Target, primosomal replication protein N from Betaproteobacteria (the sequence may be one domain of it): MLTGKLLELAALRYTPAGIPALNFRIVHHSQQVEAGSPRLVECEMPALALGQTALLLAGAKPGDALRLTGFLAAKSLKSRTPVLHVNEIEFLEGIDHGI
Starting binder, an antibody Fv with heavy chain (HC) and light chain (LC): VH: QVQLVQSGAEVKKPGSSVKVSCKASGGISSFAFYGWVRQAPGQGLEWVGSVFQGFGDANYARKFQGRVTITADKSSNIAYMELTSLRFEDTAVYYCARSRLKVRPGEGPHIIYYFTVWGQGTTVTVSS VL: QSALTQPPSASGSPGQSVTISCTGTYNDPDYYDDASWYQQHAGKVPKLMIFEDSKRSSGVPDRFSGSKSGNTASLTVSGLQAEDEADYYCSSYDNDNKIYVFGGGTKLTVL

Modelled complex:
């Protein structure tokens, strides 16, 4: 599960099976406790949505706050860059939860 | 935080119409639902209908179908509920409520929504 | 058409536990979406307490818990306090018919 703000969206595309696909990036900011010490965390995560979630997300805007659940997988057989494959998405509001 | 502020109380005659507004403010998402829920004196909560802010799709409880129109103005962050052909039993407090959009994967979109933010309510009194 | 059935009242003494049931009575008793629970004090607006069957809203005490088994959702209030005296409503979204449904409500009295 990852919370963050929508950073950028690629153009909507379709898989060979005709399934809508949308690549996007999310930026996460938070404050965590690691080994008893506070730590500011910032990271970007590339993500992929498929199906109806991709169609919905294509209408979203940079800066929208999201909560994503899914699994990590390599971008390709030749690239080990992790991509978050989204299977659940929530559009958050008025949240100051340490993104 | 997200806040919902509704228009003021209304007194209406049977057969007339009422239009209640609901302004959202705070860190609002591009996608959410506005729901309208009423409560007659001494009675429980009754869902009237909802509108999806993203595409403007609206759904209504069967008993209100044909008498209610629920809309959302994306640019102003104002939702409206208009109820026509008012009857004495329409006397109630009408709440505006807002739900985040949550989508689970499945054969079709499985929408999960629940009303996280409520307006203060608008009393509509139908009397002759 | 979906319906959610709640007992009209429930009661308990301070420190006890009370469970309020919410049963789907429509077409397919094994098929009803996630349950939510709302609290409403007299003269106040409703407040979301539980969503997605068992998740507590922000700021809701641990003594409020939700569960679901079959077509019946349950709200349990443990360690009852006087401030828990309120009306409680279950609700669910029917994804097939695209309607939102509230139960009839339960008046919880703290004795």
């Amino acid at each position: 599960m990852l919370t963050g703000k929508l950073l950028e969206l690629a153009a909507l595309r379709y898989t060979p099976a005709g399934i809508p696909a949308l690549n996007f990036r999310i930026v996460h900011h938070s404050q965590q406790v690691e080994a008893g010490s506070p730590r500011l965390v910032e990271c970007e995560m590339p993500a992929l949505a498929l199906g109806q979630t991709a169609l919905l997300l294509a209408g979203a805007k940079p800066g929208d706050a999201l909560r994503l659940t899914g699994f990590l997988a390599a971008k390709s057989l030749k690239s080990r860059t992790p991509v978050l494959h989204v299977n659940e998405i929530e559009f958050l509001e008025g949240i100051d939860h340490g993104i | 935080q997200v806040q919902l502020v509704q228009s003021g109380a209304e007194v209406k005659k049977p057969g007339s119409s009422v239009k209640v507004s609901c302004k959202a403010s705070g860190g609002i998402s591009s996608f959410a639902f506005y729901g309208w829920v009423r409560q007659a004196p001494g009675q429980g909560l009754e869902w009237v209908g909802s509108v999806f802010q993203g595409f403007g799709d609206a759904n209504y409880a069967r008993k209100f179908q044909g008498r209610v129109t629920i809309t959302a103005d994306k640019s102003s962050n104002i939702a409206y509920m208009e109820l026509t052909s008012l009857r004495f039993e329409d006397t109630a407090v009408y709440y505006c409520a807002r739900s985040r959009l949550k989508v689970r994967p499945g054969e079709g979109p499985h929408i999960i929504y629940y009303f996280t933010v409520w307006g203060q309510g608008t009393t509509v009194t139908v009397s002759s | 058409q979906s319906a959610l059935t709640q007992p009209p009242s429930a009661s308990g003494s301070p420190g006890q536990s009370v469970t309020i049931s919410c049963t789907g009575t429509y077409n397919d008793p094994d098929y009803y979406d996630d349950a939510s629970w709302y609290q409403q004090h007299a003269g106040k607006v409703p407040k979301l307490m539980i969503f997605e069957d068992s998740k507590r809203s922000s700021g809701v005490p641990d003594r409020f818990s939700g569960s679901k088994s079959g077509n019946t959702a349950s709200l349990t209030v443990s360690g009852l306090q006087a401030e828990d005296e309120a009306d409680y409503y279950c609700s669910s979204y029917d994804n097939d018919n695209k309607i939102y449904v509230f139960g009839g409500g339960t008046k919880l009295t703290v004795l």

Nothing here was measured: the complexes were computer models, and each verdict on affinity was computed from them. Residues were numbered sequentially along each chain. The modelled site on the target combined a greasy patch, centered on Leu56 and Phe91, with an acidic edge formed by Glu88, Glu90 and Glu93. The HC supplied the contacts. In its third loop, CDR-H3, Arg98, Arg100, Lys102 and Arg104 formed salt bridges with the glutamates, while Leu101 packed on the greasy patch and Leu101 and Val103 paired backbone to backbone with target Phe91 and Ile89. Phe31, Phe52 and Phe55, from CDR-H1 and CDR-H2, covered Leu56. Each candidate below altered the best design so far, called the reference, which at first was the starting binder.

The first candidate carried HC Ile28→Lys, in CDR-H1. In the reference, Ile28 only just reached target Glu93. For binding to the target, the mutation was predicted to be detrimental, and the reference stood. The model gave no reliable placement for Lys28. A lysine near a glutamate might have been expected to help, so the contacts leave this result unexplained.

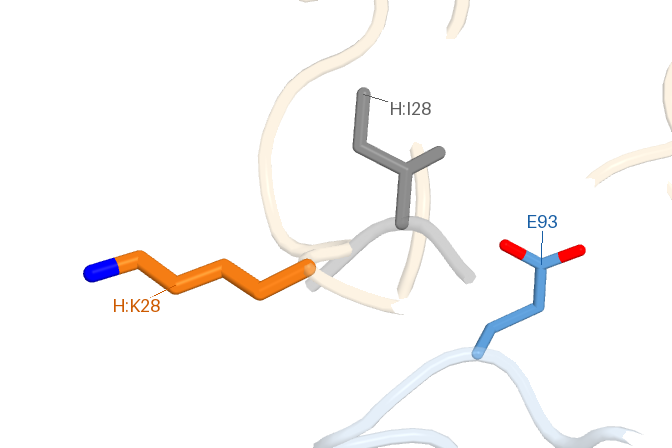
Close-up of HC Ile28→Lys near target Glu93, with the old side chain in gray, the new one in orange and the target's residues in blue. The close-ups each come from a single predicted structure, whose polar contacts are dashed; the text follows the consensus of the predictions, so the two can differ.

HC Lys102→Glu reversed a charge in CDR-H3. Lys102 had formed a salt bridge with target Glu88 and packed against both Glu88 and Glu90. Predicted affinity for the target fell relative to the reference, which was kept. No trustworthy contacts could be read for Glu102, but a negative side chain facing two glutamates would probably have been repelled.

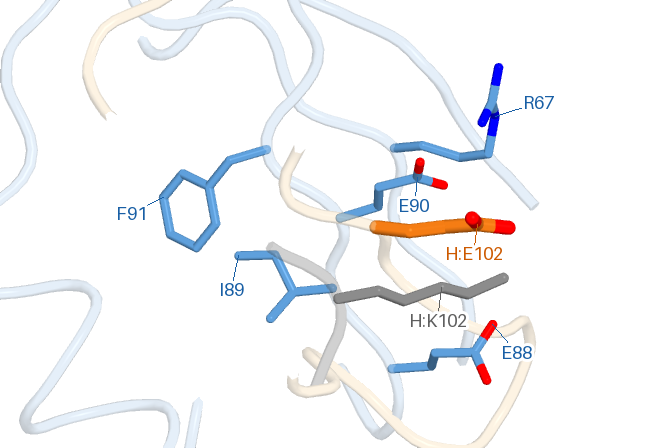
HC Lys102→Glu laid onto the earlier design's pose, with target Arg67, Glu88, Ile89, Glu90 and Phe91.

HC Ser29→Pro fell in CDR-H1, where the backbone of Ser29 hydrogen-bonded to target Glu93 and the residue also packed against it. Relative to the reference, the mutation seemed, by prediction, to disfavor complex formation, and it was not carried forward. The new contacts could not be resolved with confidence. Proline's ring restricts the backbone, which may have disturbed the hydrogen bond made there.

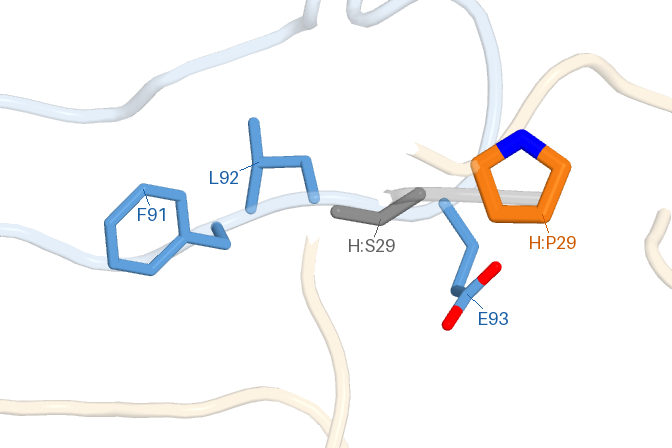
Close-up of HC Ser29→Pro with target Phe91, Leu92 and Glu93.

HC Arg104→Tyr replaced a charged CDR-H3 side chain with an aromatic one. Arg104 had packed on target Glu88 and formed a salt bridge with it. The candidate was expected to bind less avidly than the reference, which remained in place. Where Tyr104 would settle was uncertain. Tyrosine is uncharged and cannot replace the salt bridge, a likely part of the cost.

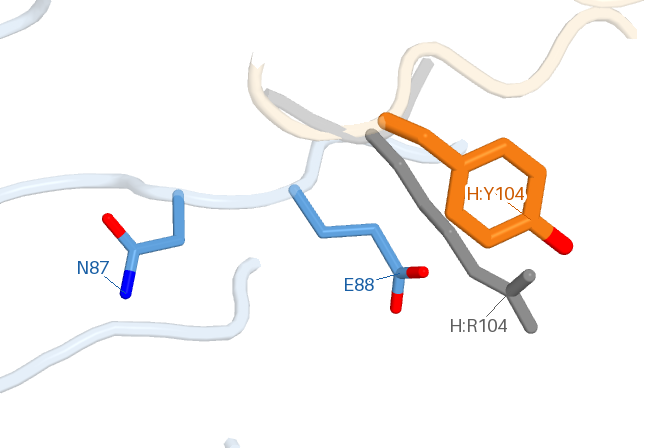
Close-up of HC Arg104→Tyr with target Asn87 and Glu88.

HC Phe55→Thr changed CDR-H2, where Phe55 had packed on target Leu56. Scored against the target, the variant showed a predicted loss in affinity, so the reference was unchanged. The model did not settle on a dependable position for Thr55. Threonine is smaller and more polar than phenylalanine, and so probably a poorer cover for a leucine.

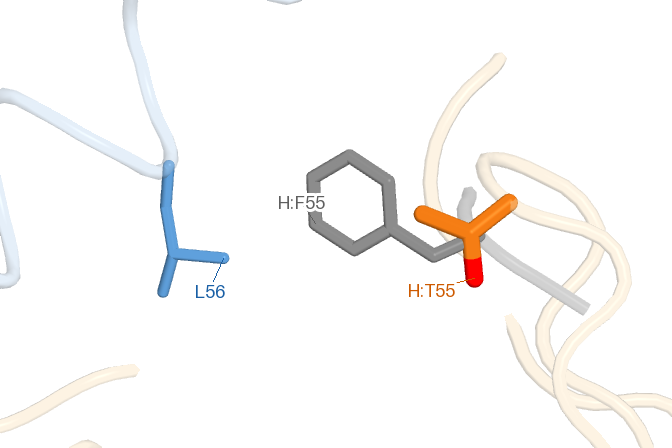
Close-up of HC Phe55→Thr with target Leu56.

HC Tyr114→Phe removed a single hydroxyl group near the end of CDR-H3. Tyr114 had hydrogen-bonded to target Glu90. For binding to the target, the mutation was predicted to be neutral, and the reference was retained. Phe114 merely grazed Glu90 and the hydrogen bond was gone, which suggests that this bond had contributed little.

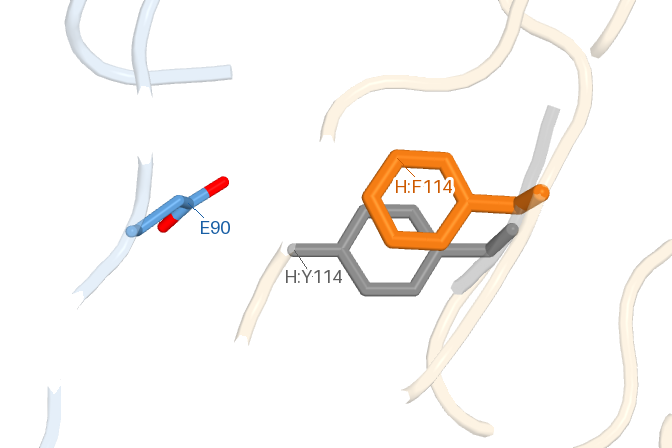
Close-up of HC Tyr114→Phe with target Glu90.

HC Ala32→Asp placed a negative charge in CDR-H1, where Ala32 had made only slight contact with target Glu93. Predicted affinity fell relative to the reference, which stayed as it was. Asp32 had no well-defined contacts in the model. Repulsion between two acidic side chains is a plausible contributor.

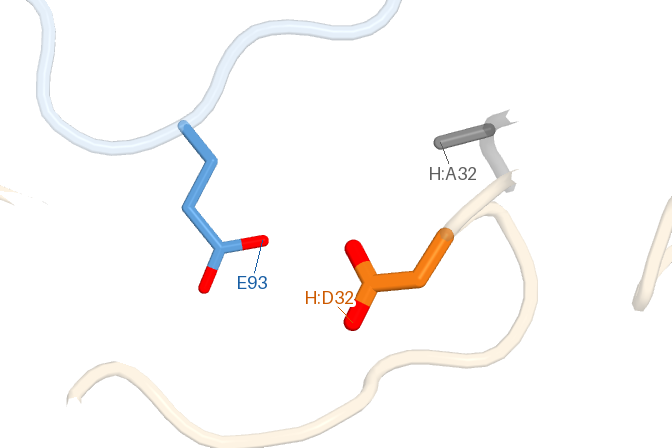
Close-up of HC Ala32→Asp with target Glu93.

HC Leu101→Asp altered the center of the CDR-H3 contact. Leu101 had packed on target Leu56 and Phe91, and its backbone had paired with that of Phe91. The mutation seemed, by prediction, to disfavor complex formation relative to the reference, and it was set aside. The model offered no firm view of Asp101, but a charged side chain is poorly suited to a greasy patch.

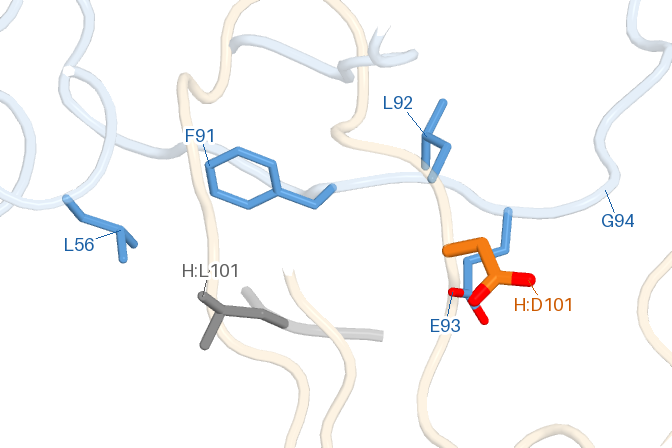
HC Leu101→Asp laid onto the earlier design's pose, with target Leu56, Phe91, Leu92, Glu93 and Gly94.

HC Tyr114→Arg returned to the residue whose hydroxyl had hydrogen-bonded to target Glu90, this time introducing a positive charge. The candidate was expected to bind as avidly as the reference, which was kept. Arg114 formed a salt bridge with Glu90 but also lay close to target Arg67, a like charge. Elsewhere, the side chain of HC Arg100 gained a hydrogen bond to the backbone of target Asp96. Attraction and repulsion may roughly have canceled.

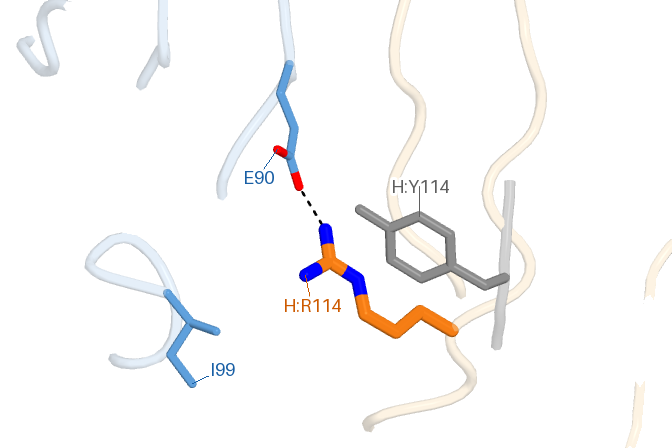
Close-up of HC Tyr114→Arg with target Glu90 and Ile99.

HC Ala32→Ile tested a larger, uncharged side chain at the CDR-H1 position lying near target Glu93. Scored against the target, it showed a predicted loss in affinity, and the reference was not replaced. Again, no reliable contacts emerged. Charge cannot explain this result. Isoleucine and aspartate are both bulkier than alanine, so the position may simply favor a small residue.

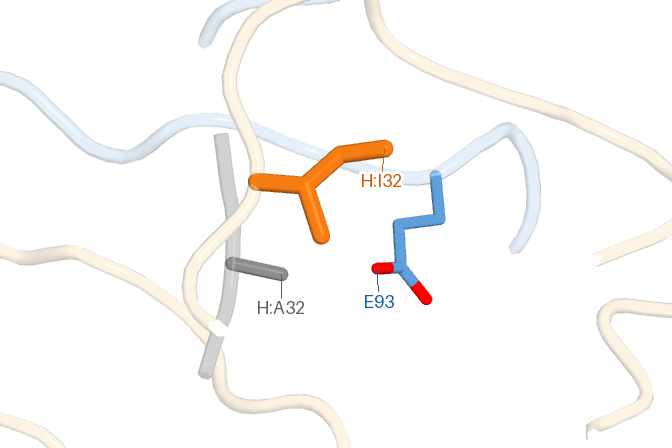
Close-up of HC Ala32→Ile with target Glu93.

HC Leu101→Val trimmed the side chain that packed on target Leu56 and Phe91 while keeping it greasy. For binding to the target, the mutation was predicted to be neutral, and the reference stood. Val101 kept its packing on Phe91 and the backbone pairing there, but lost contact with Leu56. Set beside the aspartate variant, this suggests that greasy character mattered more here than full size.

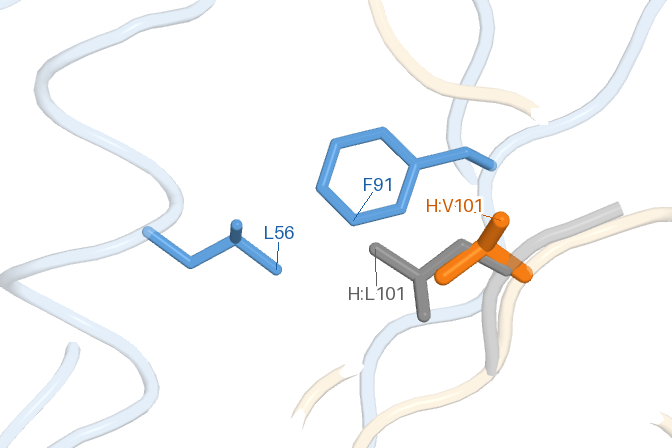
Close-up of HC Leu101→Val with target Leu56 and Phe91.

HC Pro105→Ala fell in CDR-H3, where Pro105 had packed on target Asn87 and Glu88. Predicted affinity rose by a large margin relative to the reference, and the variant became the new reference. Ala105 packed on Asn87 and gained a backbone-to-backbone hydrogen bond with it. The hydrogen bond from HC Tyr114 to target Glu90 disappeared. Alanine leaves the backbone freer than proline does, which probably allowed the new pairing.

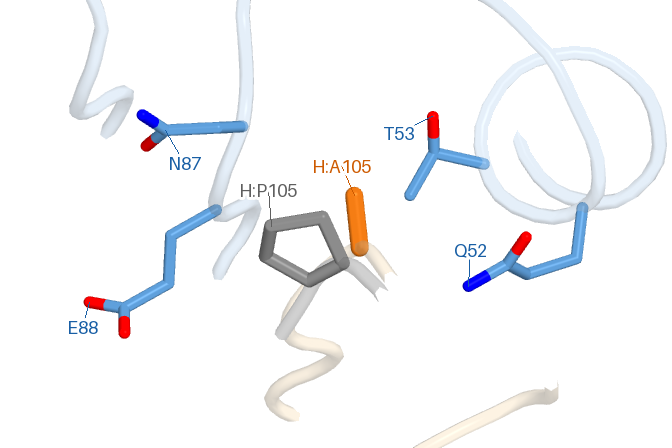
Close-up of HC Pro105→Ala with target Gln52, Thr53, Asn87 and Glu88.

HC Pro109→Leu was made on the design carrying Ala105. Pro109, also in CDR-H3, had packed on target Gln52. Relative to the reference, the mutation seemed, by prediction, to favor complex formation, and it was carried forward. Leu109 still packed on Gln52, while HC Val103 newly packed on target Ile89. Leucine's longer, flexible greasy side chain may have suited this surface better.

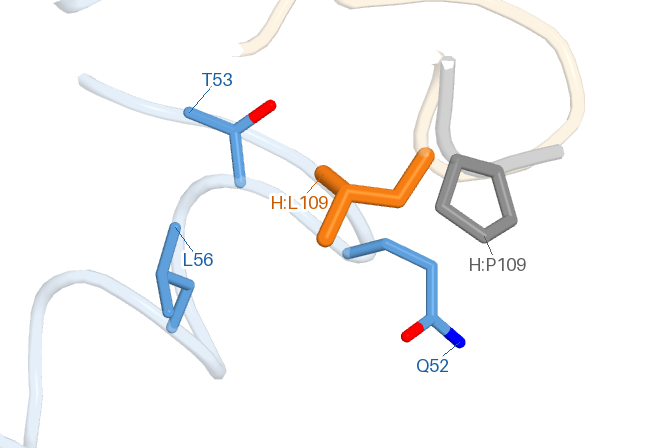
Close-up of HC Pro109→Leu with target Gln52, Thr53 and Leu56.

HC Gly108→Pro changed the residue just before Leu109. Gly108 had scarcely met target Gln52. The candidate was expected to bind more avidly than the reference, and it took over that role. Pro108 itself made no steady contact with the target. Its neighbor, HC Glu107, now packed on Gln52 and hydrogen-bonded to both its side chain and its backbone. Proline is stiffer than glycine, so it may have helped indirectly by steadying the loop.

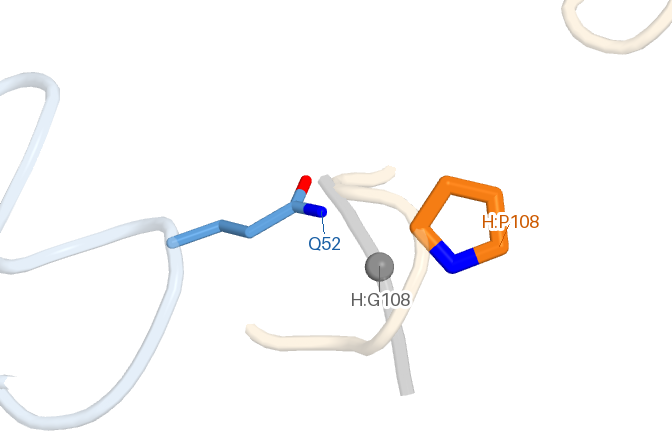
Close-up of HC Gly108→Pro with target Gln52.

HC Ser29→Asn revisited the CDR-H1 residue that packed on target Glu93 and hydrogen-bonded to it through its backbone. Scored against the target, the variant showed a predicted loss in affinity, and the reference was kept. The Asn29 side chain hydrogen-bonded to the backbones of target Ala65 and Leu92, and HC Ser30 packed on Lys61 and bonded to Asp64 through its backbone. In exchange, HC Gly27 lost its backbone pairing with target Gly94, Phe31 its packing on Leu56, and Arg100 its packing on Glu93; LC Glu52 also came near Glu90, a like charge. The new bonds apparently did not repay these losses.

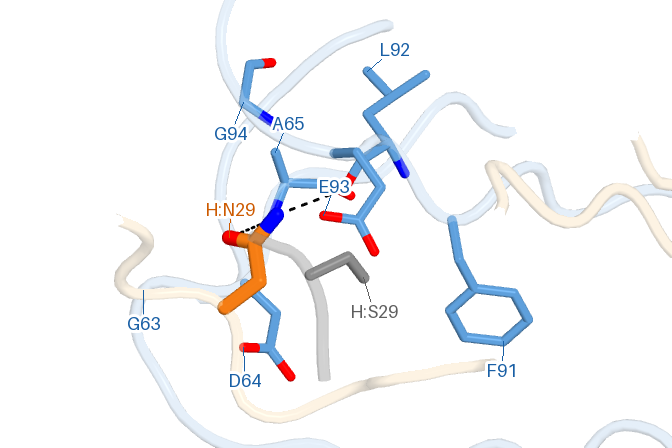
Close-up of HC Ser29→Asn with target Gly63, Asp64, Ala65, Phe91, Leu92, Glu93 and Gly94.

The best design overall was therefore the one carrying HC Pro105→Ala/Gly108→Pro/Pro109→Leu, predicted to bind far better than the starting binder: VH: QVQLVQSGAEVKKPGSSVKVSCKASGGISSFAFYGWVRQAPGQGLEWVGSVFQGFGDANYARKFQGRVTITADKSSNIAYMELTSLRFEDTAVYYCARSRLKVRAGEPLHIIYYFTVWGQGTTVTVSS VL: QSALTQPPSASGSPGQSVTISCTGTYNDPDYYDDASWYQQHAGKVPKLMIFEDSKRSSGVPDRFSGSKSGNTASLTVSGLQAEDEADYYCSSYDNDNKIYVFGGGTKLTVL

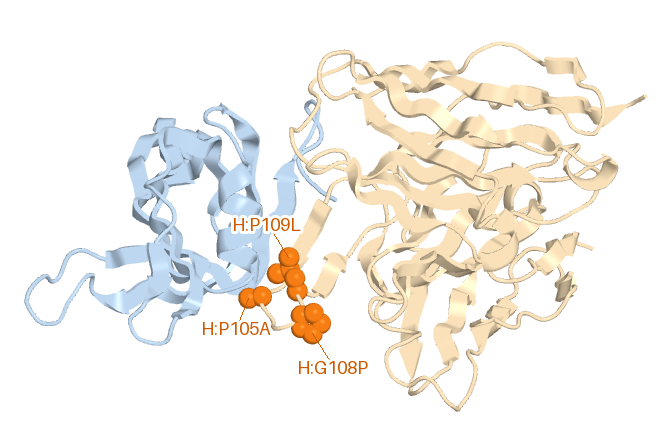
The whole final complex, with the target in pale blue, the binder in pale orange and the changed side chains as orange spheres.

Taken together, the predictions favor a binder that meets this target chiefly through the HC, with CDR-H3 at the center. Opposite Glu88, Glu90 and Glu93, they favor positive side chains: reversing the charge at Lys102 or removing it at Arg104 was costly. Yet a positive charge was no guarantee, as Lys28 showed. Against Leu56 and Phe91, position 101 wants a greasy side chain, with leucine and valine about equal and aspartate poor, and Phe55 should not give way to a small polar residue. In CDR-H1, the predictions favor keeping Ser29, since both proline and asparagine did worse, and a small residue at position 32. Position 114 is tolerant, with tyrosine, phenylalanine and arginine ranking alike. The clearest gains came at the tip of CDR-H3: alanine at 105, where the backbone can pair with Asn87; leucine at 109, against Gln52 and its surroundings; and proline at 108, which probably acts through Glu107. The last two were tested only on top of the changes before them, so their value in other backgrounds remains open.